Q: The target is a DUF4240 domain-containing protein from Pseudomonadota: MKENEFWGIIDRSNDQDDFEKEILEYLCTLSTNSIIQFQNEFLSVMSCAHQFRLLEANFIISSYVSDDVFYSFRAWLISKGSEKYSKALEDPETIAEWLKTDEVENIYYSKISQLAETAFLANGENADNFFESIIYPEDPRMVIKWPESKEEFRRKYPKLVSKYWNQKLINELH

The starting nanobody, numbered sequentially, is: QVQLQESGGGLVQAGGSLRLSCAASGNTYSVDPMGWYRQAPGKEREFVAAIQFFGDTEYADSVKGRFTISRDNAKNTVYLQMNSLKPEDTAVYYCASIRLGYWGQGTQVTVSS

Modelled complex:
Amino acid sequence: MKENEFWGIIDRSNDQDDFEKEILEYLCTLSTNSIIQFQNEFLSVMSCAHQFRLLEANFIISSYVSDDVFYSFRAWLISKGSEKYSKALEDPETIAEWLKTDEVENIYYSKISQLAETAFLANGENADNFFESIIYPEDPRMVIKWPESKEEFRRKYPKLVSKYWNQKLINELH
Amino acid sequence: QVQLQESGGGLVQAGGSLRLSCAASGNTYSVDPMGWYRQAPGKEREFVAAIQFFGDTEYADSVKGRFTISRDNAKNTVYLQMNSLKPEDTAVYYCASIRLGYWGQGTQVTVSS
């Protein structure tokens, strides 16, 4: 599967209320080899988004990050379609143009990274064959140099900081 | 995945001081608010102090003015300076990565009369 075919699947369904269900239903119509190729292309696109500027944007939007948090953020960004994905890679500030503040928590509910496995298993295959067949790309190395203050973040990402910056301390564990 | 390791607990007389440390390891770019919690025997775990990545702090009323939380982001370490200790401060003290939900194993602090 070529990258343009991958984006054709994502972009065709992106305008639907239940777009991840539409993607899953379509993937279930494909051969098991095509489902594997879709997942391989998804992971390739994920690896291209492994960039410090997007990690900084994730931190501003969500107030915390980890490798798992950043994986979920990048997966969610892919689910928003090729145009939003490409613009965010060029300039993470473009995320502020369309992401509503009441939708920030929805970032971490996306199941886009799991749809290929779900479709593969629905074809009567086993999970071991899925994981043995996919290719995990090596993520590009990031130079981690966090801005030292909110003011440095504001100078670098004025739109994201103005819209999402929220560093309230919360006692969530109780 | 983040691992948290507390140290610096022990036995101290009332009015004394202790400094707890919490070293974070594992993930190379995790950023999260860090906190200290404590649990005395037969009681529920309670909030003590928290610190944001850039240094903003919050304290429980019971420790305000006596305890100081700090962090060294270069060392991935969080500290709790506990002064003017009281027998009521006796508990197991836990370090936590608040939003990520990671916990240390705890360190015992015992304040004798």

All structures and effects here come from computational prediction, not from binding measurements.

What does S30N+D56F do to the binder?

A: S30 in CDR1 rests against target S66, while D56 in CDR2 has no stable partner. Predicted affinity is lower. Neither new residue settles on the target, and although binder Y29 gains contacts, V31 loses its backbone hydrogen bond to target V65. A disturbed CDR1 may be the cost, so the starting design stays.

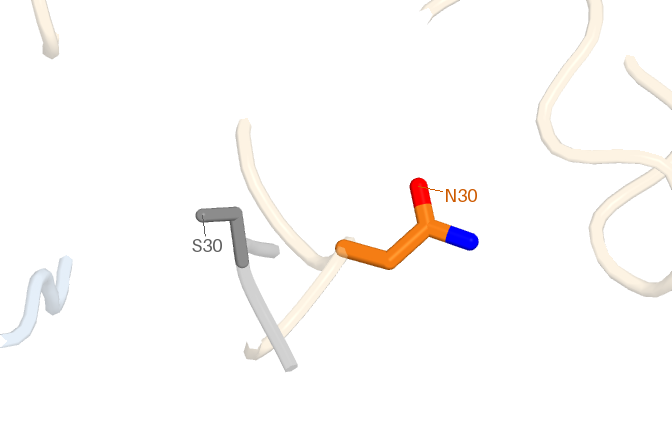
S30N is shown with the old binder overlaid on the new pose, old side chain gray and new orange; target residues, blue in close-ups, are too distant to appear. Only one of the repeated predictions is pictured each time, with dashes for its possible hydrogen bonds; some don't hold up in repeat predictions, and the text doesn't count them.

Q: What about P33E+Q52G?

A: P33 in CDR1 grazes target S63, and Q52 in CDR2 hydrogen-bonds to the target backbone at Q167 and K168. The modelled interaction gets stronger, making this the best design so far. E33 lies against target L169 and bonds to the I170 backbone, while G52 gives up the glutamine's bonds. The new anchor or the reduced bulk could be responsible.

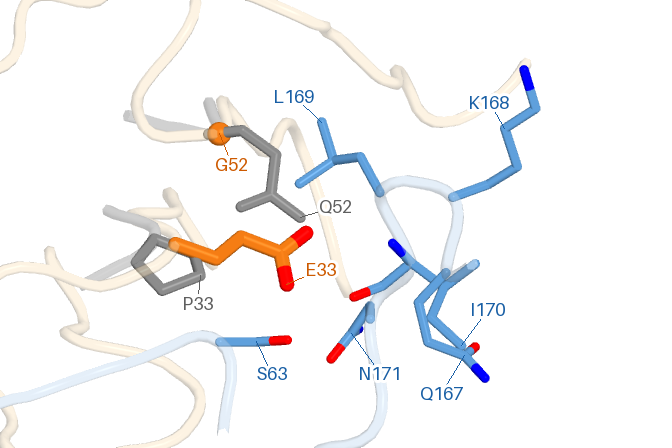
P33E+Q52G is shown with target S63, Q167, K168, L169 and I170.

Q: And adding N27Q+G52A?

A: N27 in CDR1 hydrogen-bonds to target D67; G52 only brushes target L169. This pair is expected to enhance affinity and is carried forward. Q27 reaches the backbones of target D67 and D68, and binder Q1 and T28 gain bonds there too. A52 makes little contact. Glutamine's reach may organize this network, or alanine may steady CDR2.

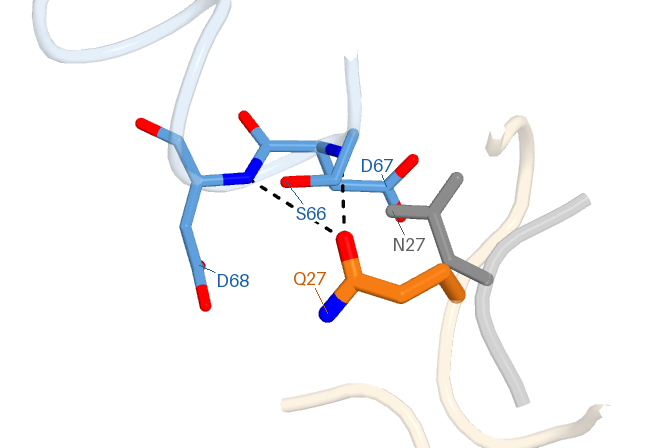
N27Q appears beside target S66, D67 and D68.

Q: How does Q27E+S30T compare with that design?

A: Q27 contacts target S66, D67 and D68, and S30 skims V65 and S66. Predicted affinity is about the same, so neither is kept. E27 bonds to target S66 and the D67 backbone, perhaps offsetting repulsion from the acidic D67 and D68. T30 remains peripheral.

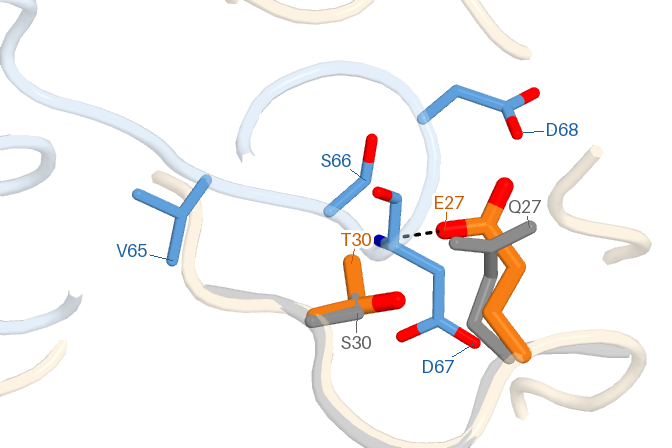
Q27E+S30T is shown with target V65, S66, D67 and D68.

Q: What happens with R99D?

A: R99 in CDR3 lies against target S63, Y64 and I170 and bonds to the K168 backbone. The calculation disfavors the mutation. D99 keeps Y64 and forms a salt bridge with K168, but the other contacts go, as does binder E33's bond to target I170. The charge pair apparently cannot replace arginine's long reach.

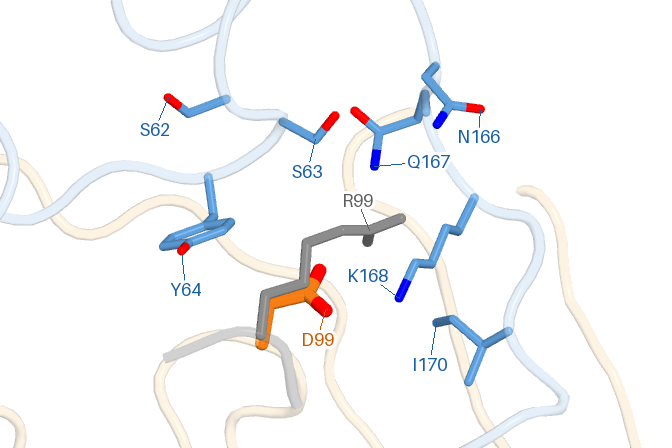
R99D appears among target S63, Y64, K168 and I170.

Q: And T57Y?

A: T57 in CDR2 has only glancing contact with target L169. The modelled interaction is essentially unchanged, and threonine stays. Tyrosine is just as loosely engaged, suggesting that extra bulk finds little to grip here.

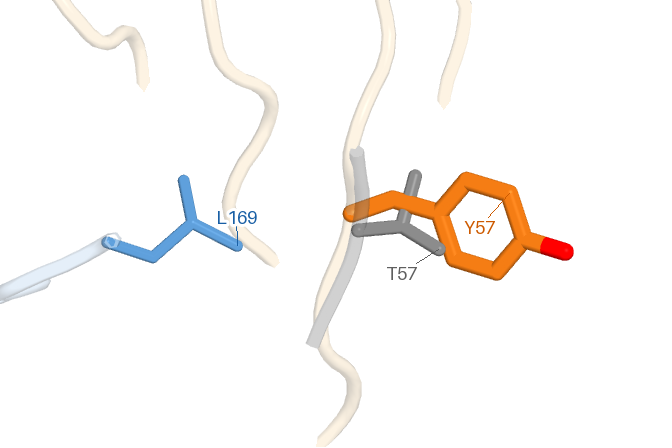
T57Y is shown near target L169.

Q: What does R99E do?

A: It replaces the same arginine that spans target S63, Y64, K168 and I170. Predicted affinity is lower. E99 retains only Y64, and bonds to target D68 disappear despite some extra CDR2 packing. Both acidic replacements fall short, so arginine's length, charge or hydrogen-bond donors probably matter.

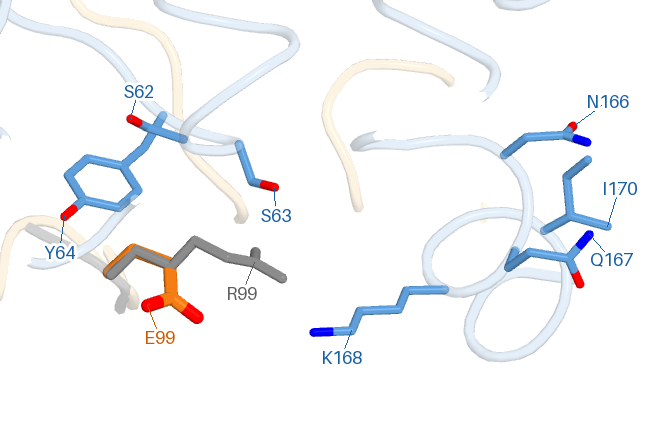
R99E is drawn with target S63, Y64, K168 and I170.

Q: How about Y29F+D32N in CDR1?

A: Y29 nestles among target L55, F70, M142 and I144, hydrogen-bonding to H50 and, through its backbone, to D67. D32 touches target Y64. The modelled interaction gets much weaker. F29 keeps the packing but loses those bonds, N32 hardly reaches Y64, and binder Q1 and Q27 release target D68. A loosened polar network is plausible, though neither mutation can be singled out.

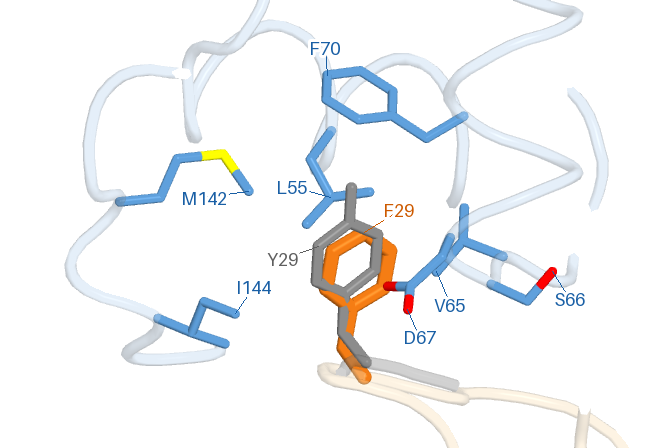
Y29F sits among target L55, D67, F70, M142 and I144.

Q: What comes of E33L+L100M?

A: E33 engages target L169 and the I170 backbone; L100 in CDR3 covers target Y64 and S66. The pair is computed to be roughly neutral and is not adopted. M100 keeps the same partners, whereas L33 merely grazes target L173, and binder Y29 loses its bond to target H50. New bonds from binder Q27 and R99 to target S66 and S63 may compensate.

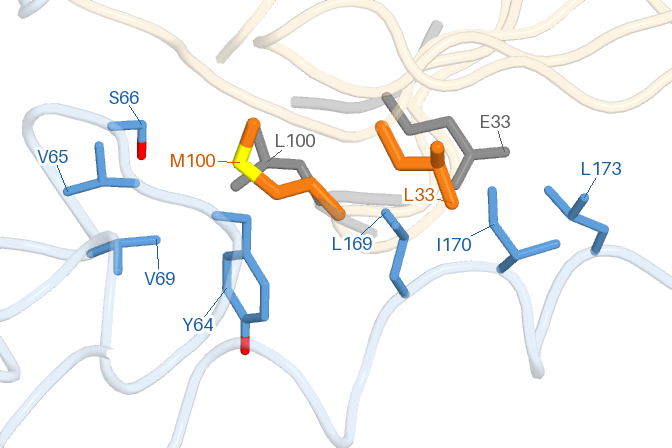
E33L+L100M is shown with target Y64, S66, L169, I170 and L173.

Q: And E58I?

A: E58 in CDR2 sits at the edge of target L169 and N171. Predicted affinity holds level, so glutamate remains. Isoleucine does settle against L169, but that hydrophobic contact seems to add little.

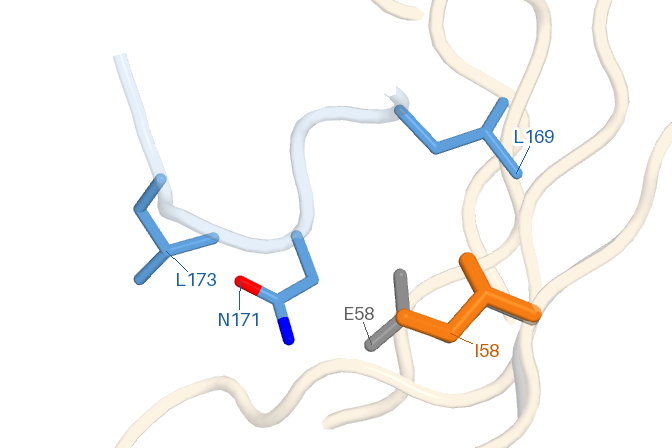
E58I appears near target L169, N171 and L173.

Q: What about I98V?

A: I98 in CDR3 leans on target I170. The calculation has no clear preference, and isoleucine is retained. Valine touches both I170 and L173, suggesting that either branched side chain suits this hydrophobic patch.

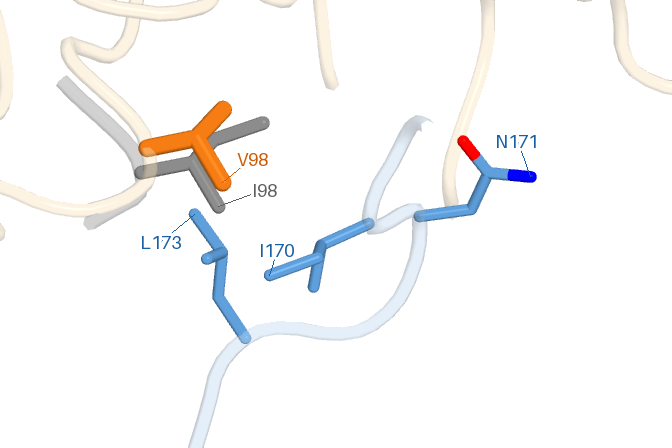
I98V is drawn beside target I170, N171 and L173.

Q: How does Y29K fare?

A: Y29 occupies the target's hydrophobic patch around L55 and F70 while bonding to H50 and D67. Little change in affinity is expected, and tyrosine stays. K29 lies along target L55, F70 and M142, bonds to H50 and forms a salt bridge with D67, although binder Q27 and T28 lose some hydrogen bonding. Lysine's nonpolar stem and polar tip probably mimic tyrosine.

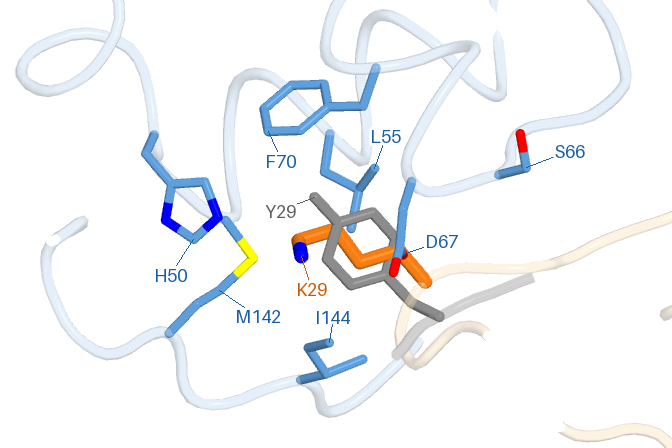
Y29K is shown among target H50, L55, D67, F70 and M142.

Q: And V31P+L100V?

A: V31 in CDR1 fits against target F59, V65 and W146, pairing backbones with V65; L100 touches target Y64 and S66. This is computed to be strongly unfavorable. P31 loses V65, V100 loses S66, and binder Q27 loses contacts too. Proline lacks the amide hydrogen for backbone pairing, a likely cause, though L100V may contribute.

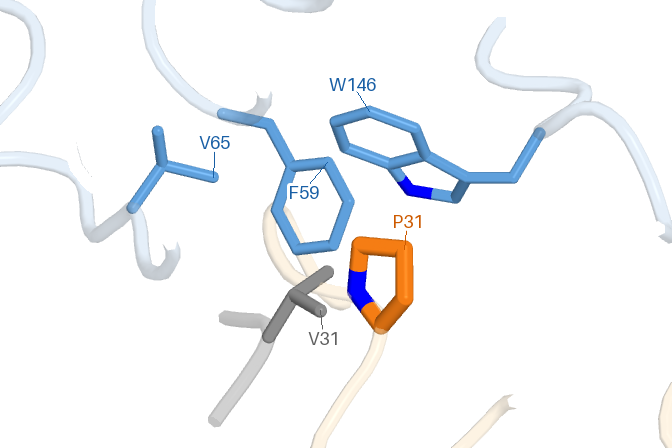
V31P appears with target F59, V65 and W146.

Q: What does I51W+F54K do in CDR2?

A: I51 scarcely meets target L169, while F54 presses against target F59, E148, S149, F153 and W165. Predicted affinity is far lower. The binder cannot be placed reliably, so contacts offer no explanation. Lysine may suit the aromatic patch poorly, or tryptophan may distort the loop.

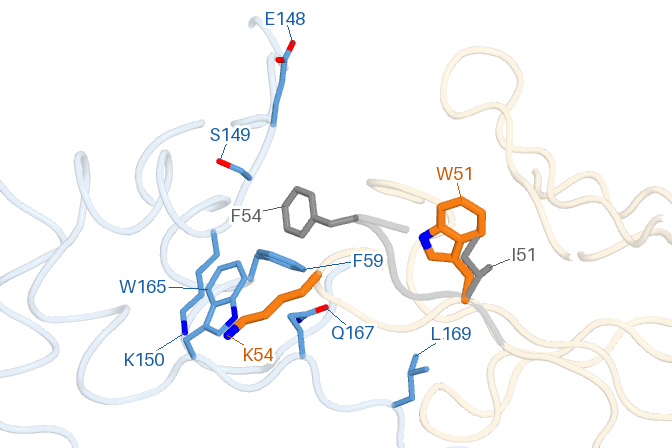
I51W+F54K is overlaid on the earlier design's pose, near target F59, E148, S149, W165 and L169.

Q: What about F54L alone?

A: F54 again starts among target F59, E148, S149, F153 and W165. The calculation favors this mutation, and it is kept. L54 holds all those partners except F59, which binder F53 picks up, while binder Y29 loses its backbone pairing with target D67. The smaller hydrophobic side chain may let positions 53 and 54 share the surface better.

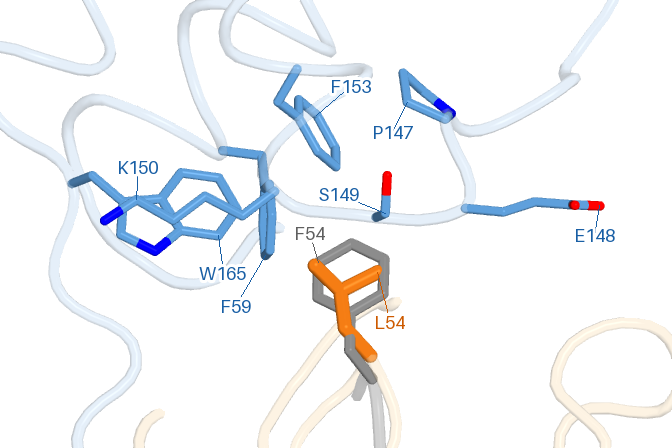
F54L is shown with target F59, E148, S149, F153 and W165.

Q: Which design is best overall?

A: The one carrying N27Q+P33E+Q52A+F54L, with far higher predicted affinity than the start: QVQLQESGGGLVQAGGSLRLSCAASGQTYSVDEMGWYRQAPGKEREFVAAIAFLGDTEYADSVKGRFTISRDNAKNTVYLQMNSLKPEDTAVYYCASIRLGYWGQGTQVTVSS

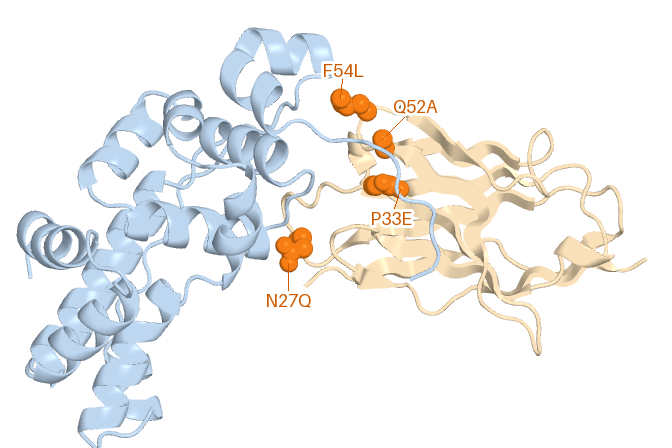
The final complex shows the target in pale blue and the binder in pale orange, with mutated side chains as orange spheres.

Q: What does this target want from a binder?

A: The predictions favor hydrophobic packing framed by hydrogen bonds to the target's backbone. In CDR1, that means glutamine or glutamate at 27 near target D67, a nonpolar body with a polar tip at 29, and valine at 31 pairing with target V65. E33 reaches target I170 but appears replaceable.

In CDR2, they favor hydrophobic residues at 53 and 54 against the target's aromatics, with leucine over phenylalanine at 54, and possibly a small residue at 52. In CDR3, they favor arginine at 99 between hydrophobic neighbors, covering target Y64 and I170.

They disfavor acids at 99 and the pairs S30N+D56F, Y29F+D32N, V31P+L100V and I51W+F54K, whose individual effects are unresolved. More hydrophobic side chains at binder 57 or 58 bring no computed gain.